Nanobody mutations at a helical site on FliS

The site on the flagellar secretion chaperone FliS from Nitrospirota posed a problem of fit and polarity. Its helices presented glycines, which leave the backbone exposed, among aliphatic side chains and scattered polar groups. A binder had to cover this uneven, largely nonpolar surface without crowding it or burying polar atoms that lacked partners. Every structure and every effect on binding described here was computed, and none was measured.

Target sequence: MLTSYTRQYQQTQIMTSSGVQIVVLLYDAAIQSIELARRGIETNNLQDKGRFLGRAISIVGELNSVLDFERGGEIARSLRRLYEYMLTELVAANARHNTRHLDGPLRCLTTLRDGWREVAAQQQTPVAAGR

Starting nanobody (VHH): EVQLVESGGGLVQAGGSLRLSCVASGIDISDDWLAWYRQPPGNERDWVATIVGRVKVYADSVKGRFTVSRDNAKNTLYLQMNSLEPEDTATYYCWDDDNDIWGQGTLVTVSS

Predicted complex (target, then binder):
């Protein structure tokens, strides 16, 4: 179910091919930021924790703010709910200094990113190899 | 001197509204990770809302009723509280995570 959200959202023709590629890059950056924040929590590096959680929150917040509810309908609302869940967990990870709050956001972001990568691949015409 | 000072608390009837202010002195909070917490009488301090950059995040219990914001020109964090319920009775604190500074709190009492 979650893996089909990105395909369903893009079927509304909200984003260009380059827009989808940018979304993949944002997801990669958010995932990397969360992994760095996890290391910060595990090593008691409060500066890294705050820095990288702040970065992750900014990225997810931006993804949330650009959702098109007019064209996206219920899928856009479902994505908003997922982003809000992630934001709440990232705030909790910082406040409680606890990596358990990172597991859900990582799982969601990874699954959605893989879906966006499939959308991006379908929108690009591969160069024919070995003709 | 570096401090955060909350104001705007008071007694309000259920269904009413209040706006809390948190004025920062001695630091610039315009890029900081800021939050509101509340401590109900006899209970632990609970998270209410966070603002990081343009992103606003709320506890489920206040979502849709409370709005966090900041005015960088006034170096002030706000909490607009609408549709207040008796369960919202608490001392409200602002917190600056970047500097690890708490305000002294402002009491909100919501009567039924």
């Amino acid at each position: 179910m979650l893996t089909s959200y990105t395909r369903q959202y893009q079927q509304t023709q909200i984003m260009t091919s380059s827009g989808v590629q940018i979304v993949v890059l944002l997801y990669d950056a958010a995932i990397q930021s969360i992994e760095l924040a996890r290391r910060g929590i595990e090593t008691n590096n409060l500066q890294d924790k705050g820095r990288f959680l702040g970065r992750a929150i900014s990225i997810v917040g931006e993804l949330n703010s650009v959702l098109d509810f007019e064209r996206g309908g219920e899928i856009a609302r479902s994505l908003r709910r997922l982003y809000e869940y992630m934001l709440t967990e990232l705030v909790a990870a910082n406040a409680r200094h606890n990596t358990r709050h990172l597991d859900g956001p990582l799982r969601c972001l990874t699954t959605l990113r893989d879906g966006w990568r499939e959308v991006a691949a379908q929108q690009q015409t591969p160069v024919a190899a070995g003709r | 001197e570096v401090q955060l000072v909350e104001s705007g608390g008071g007694l309000v009837q259920a269904g009413g509204s209040l706006r809390l202010s948190c004025v920062a002195s001695g630091i610039d909070i315009s890029d900081d990770w800021l939050a509101w917490y509340r401590q109900p009488p006899g209970n632990e301090r609970d998270w209410v809302a966070t603002i990081v950059g343009r992103v606003k995040v709320y506890a489920d219990s206040v979502k849709g009723r409370f709005t966090v914001s900041r005015d960088n020109a006034k170096n002030t964090l706000y909490l607009q509280m609408n549709s207040l319920e008796p369960e919202d009775t608490a001392t409200y604190y602002c917190w600056d995570d970047d500097n690890d500074i708490w305000g002294q709190g402002t009491l909100v009492t919501v009567s039924s």

Residues were numbered sequentially along each chain, without an antibody numbering scheme. In the starting model, binder W33 in CDR1 lay against target L53, G54, I57 and N94, and framework W47 touched target V91. From CDR2, binder T50, V55 and V57 together covered target I57, G61, L87 and V91, while binder R54 formed a salt bridge with target E62. All mutations were in the binder, and each variant was compared with its parent, the best design up to that point.

Variant 1. T50H, in CDR2, produced a large predicted loss. The parent's threonine had rested against target V91, whereas the histidine variant had no reliable pose. A rigid, polar ring may have been a poor substitute for a compact side chain beside this aliphatic residue. T50 was retained.

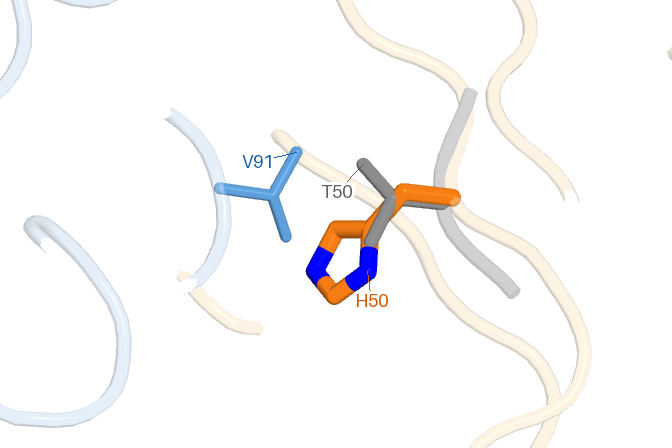
T50H near target V91, with the old side chain in gray, the new one in orange and target residues in blue. These views use one predicted model apiece and draw its polar contacts as dashes; the discussion ignores those that don't recur across predictions.

Variant 2. W33Q, in CDR1, was disfavored by the calculation. The tryptophan had spread across target L53, G54, I57 and N94. Glutamine instead made a hydrogen bond to the backbone of target G50, and binder V52 came into contact with target I57. These additions apparently did not repay the loss of a broad, flat ring, which is well suited to lying over a glycine in a helix. W33 stayed.

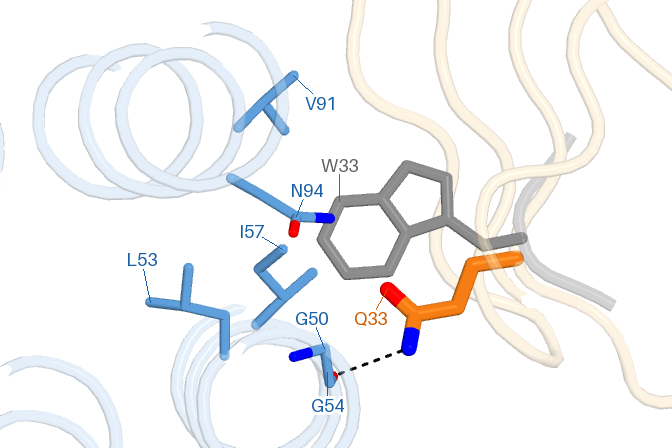
W33Q with target G50, L53, G54, I57, V91 and N94.

Variant 3. With T50W in CDR2, the modelled interface deteriorated. The threonine's contact with target V91 gave way to a complex that could not be placed with confidence. The indole may have been too bulky, but size alone did not order the results, since the smaller histidine had fared worse. The parent was unchanged.

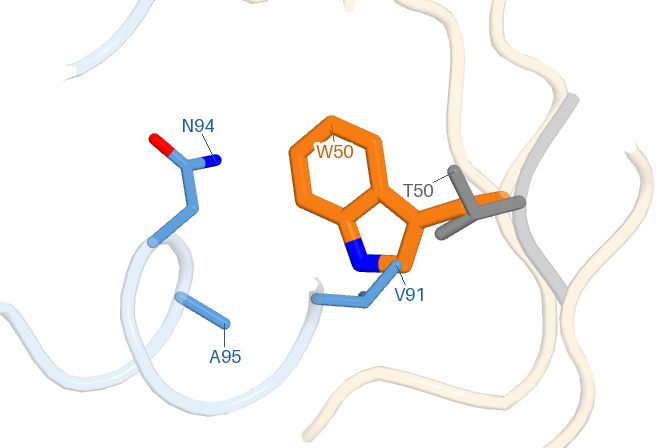
T50W with target V91, N94 and A95.

Variant 4. V55I, in CDR2, was predicted to be very harmful. Valine had fitted against target I57, G61 and L87, and with isoleucine no dependable pose emerged. Because the mutation added only a methylene group and kept the side chain nonpolar, the result suggested that space there was tight. The variant was discarded.

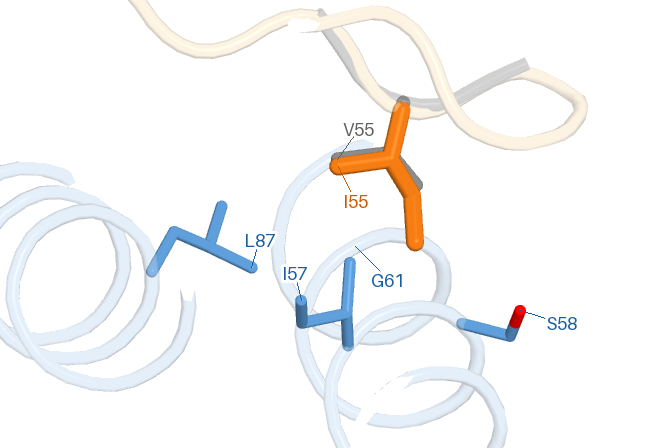
V55I laid onto the parent's pose, with target I57, S58, G61 and L87.

Variant 5. V55T, at the same position, gave a predicted gain. Threonine, which is branched like valine and similar in size, kept the contacts with target I57, G61 and L87. Nearby, binder V52 now lay against target G54 and I57. No hydrogen bond to the target appeared for the new hydroxyl, so the benefit may have come from a closer seating of the loop. This variant became the parent.

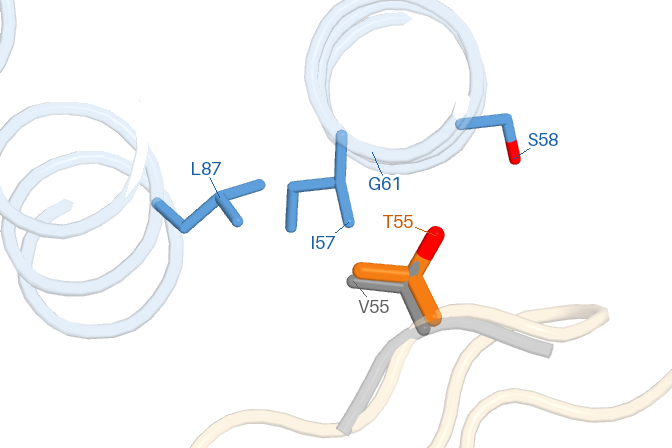
V55T with target I57, S58, G61 and L87.

Variant 6. The calculation strongly disfavored V57Y, also in CDR2. Binder V57 had sat against target L87 and V91, but the tyrosine variant lacked a trustworthy pose. A long phenolic side chain probably could not occupy the space where a short aliphatic one had met other aliphatic groups. The valine was kept.

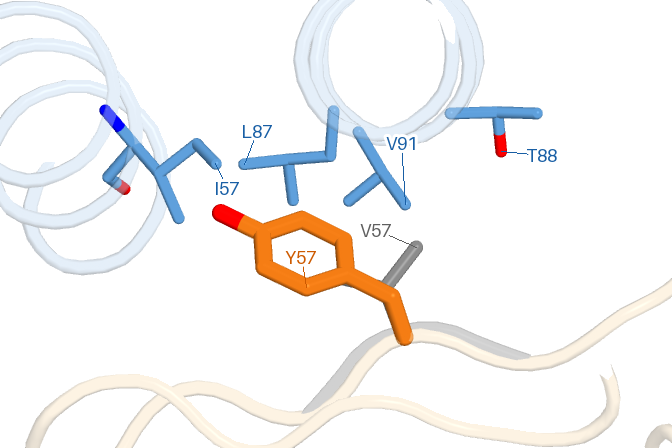
V57Y laid onto the parent's pose, with target I57, L87, T88 and V91.

Variant 7. T50E led to a large predicted loss. Where threonine had touched target V91, glutamate left the binding mode uncertain. In the parent's pose, its carboxylate would presumably have had to shed water beside a nonpolar residue that offered no compensating charge. The mutation was not carried forward.

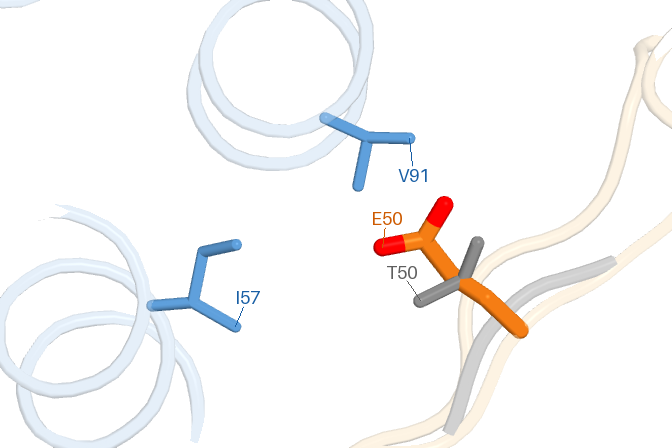
T50E laid onto the parent's pose, with target I57 and V91.

Variant 8. The modelled interface improved greatly with D97N, in CDR3. The aspartate had only grazed target G50 and N94, whereas asparagine formed a hydrogen bond with target N94. An amide has nearly the shape of a carboxylate, but it is neutral and can donate as well as accept hydrogen bonds. Both the new bond and the removal of a charge from the edge of the interface may have contributed. The new parent carried V55T and D97N.

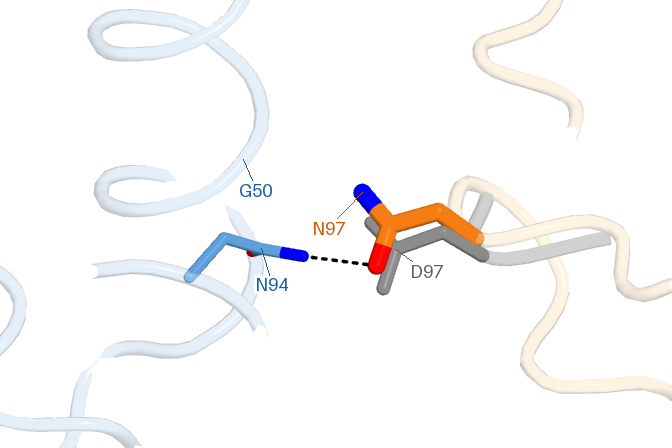
D97N with target G50 and N94.

Variant 9. T55I was strongly disfavored by the calculation. Threonine had contacted target I57, G61 and L87, while isoleucine lay against target G61 and E62, away from the aliphatic residues. Binder V52 also lost touch with target G54. As in variant 4, the longer side chain appeared not to fit, and here it seemed to shift the loop. T55 remained.

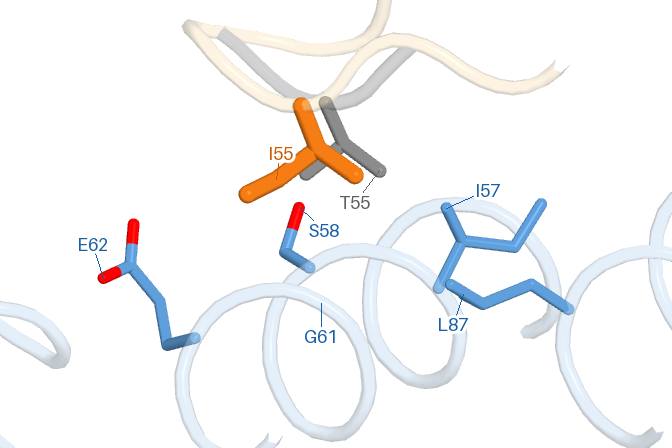
T55I with target I57, S58, G61, E62 and L87.

Variant 10. K56T, in CDR2, was predicted to be harmless but brought no advantage. Neither lysine nor threonine made a persistent contact with the target, which probably explained why removing the charge mattered so little. The parent kept K56.

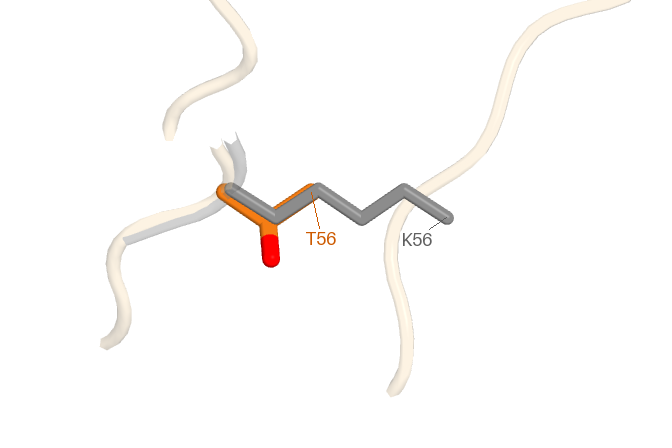
K56T, with no target residue close enough to be drawn.

Variant 11. W33Y in CDR1 and T55V in CDR2 together caused a large predicted loss. Tyrosine still covered target G54 and I57 and formed a hydrogen bond with target N94, but it lacked the tryptophan's contact with target L53. Valine kept target I57 and G61 but no longer reached target L87. Nonpolar coverage thus shrank at both positions, although the loss could not be apportioned between them. Neither mutation was adopted.

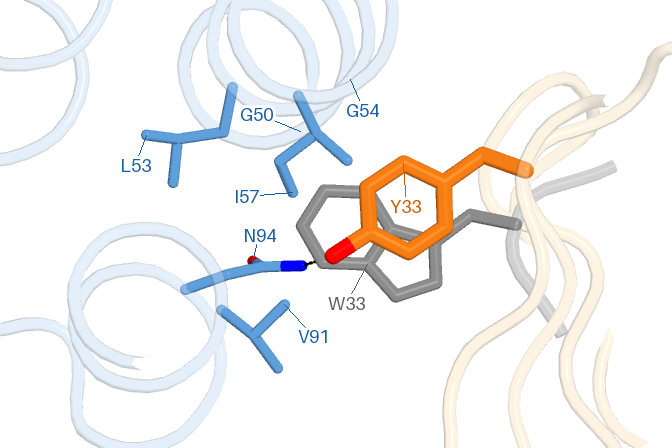
W33Y with target G50, L53, G54, I57, V91 and N94.

Variant 12. The CDR2 pair T50L and T55I was predicted to be highly detrimental. The nanobody took up a different pose, in which binder position 50 moved from target V91 to target I22 and L26. Binder position 55 left target I57, G61 and L87 for target S58 and I59. The new contacts therefore reflected a displaced binder, not a better fit at the original site. T55I had already been disfavored alone, so the leucine's own effect was unresolved. The parent stood.

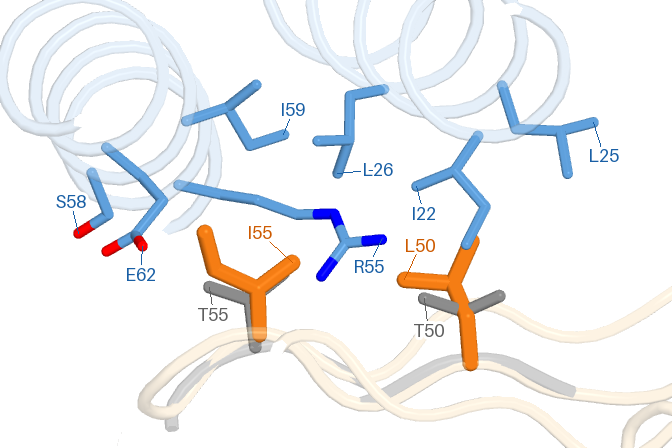
T50L and T55I, with the old binder laid onto the new pose near target I22, L26, S58 and I59.

Variant 13. Y58F, in CDR2, left the modelled interface essentially unchanged. Both rings made only marginal contact with target T88, suggesting that the hydroxyl contributed little there. Y58 was retained.

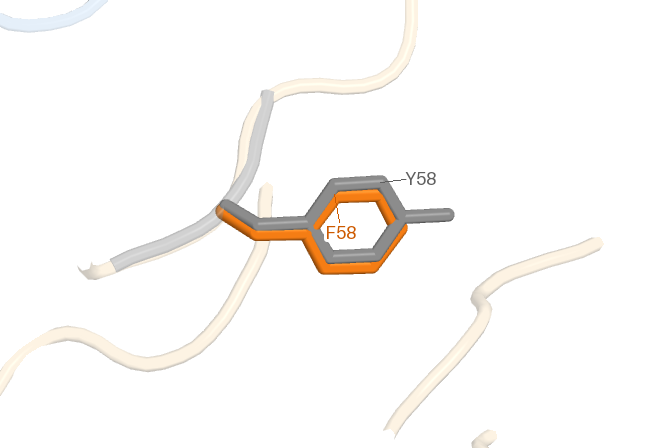
Y58F, with no target residue near enough to be drawn.

Variant 14. T50V in CDR2, combined with W95R in CDR3, was predicted to be helpful. Valine preserved the threonine's shape and its contact with target V91, with a methyl in place of the hydroxyl. Binder R95, like the tryptophan before it, scarcely reached target N94. The new contacts arose in the framework, where binder Y37 met target A95, binder W47 met target T88, and binder D46 formed a salt bridge with target R96. A fully nonpolar side chain plausibly suited target V91, but neither mutation was tested alone, and their own contacts did not explain the wider footprint. Both were carried into the new parent.

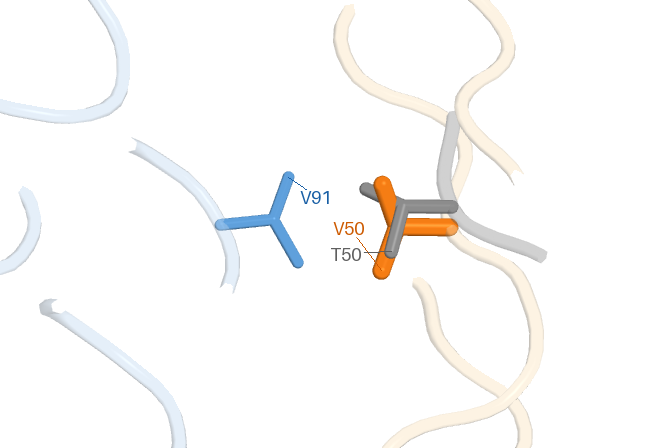
T50V beside target V91.

Variant 15. With V50I in CDR2 and N97S in CDR3, the modelled interface deteriorated sharply. Isoleucine still touched target V91, but serine only brushed target N94, and the asparagine's hydrogen bond was gone. Binder W47 also lost target T88, and binder T55 lost target I57. Serine may have been too short and isoleucine too large, though the pairing left their separate effects unknown. Both were rejected.

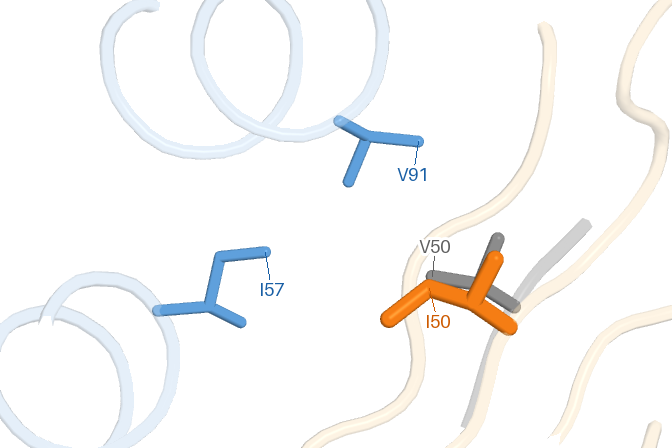
V50I with target I57 and V91.

The best design overall was variant 14, which carried T50V, V55T, W95R and D97N. The calculation favored it by a wide margin over the starting nanobody, and its interface was predicted with confidence.

Final sequence: EVQLVESGGGLVQAGGSLRLSCVASGIDISDDWLAWYRQPPGNERDWVAVIVGRTKVYADSVKGRFTVSRDNAKNTLYLQMNSLEPEDTATYYCRDNDNDIWGQGTLVTVSS

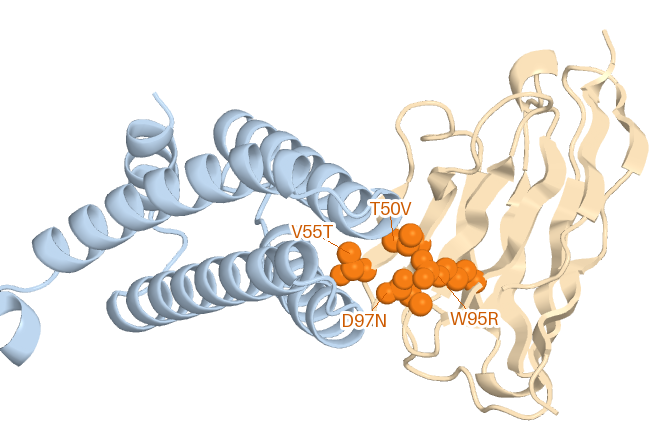
The final complex, with the target in pale blue, the binder in pale orange and side chains that differ from the start as orange spheres.

Taken together, the predictions favored a broad aromatic ring and a set of compact side chains on the nonpolar part of this site. Tryptophan at binder position 33 covered target G50, L53, G54, I57 and N94, with binder V52 alongside on target G54 and I57. Short, branched residues suited CDR2: valine or threonine at position 50 against target V91, threonine at 55 against target I57, G61 and L87, and valine at 57 against target L87 and V91. The framework extended this surface, with binder W47 on target T88, V91 and A95, and binder Y37 on target A95.

Among polar groups, the predictions favored a neutral amide at binder position 97, paired with target N94. The final model also held salt bridges from binder R54 to target E62 and from binder D46 to target R96, although neither was tested by mutation. The substitutions tried at binder positions 56 and 58 made little difference. The changes to avoid, according to the calculation, were rings or a carboxylate at position 50, isoleucine at 55, tyrosine at 57, and giving up the tryptophan's coverage at 33 for a hydrogen bond.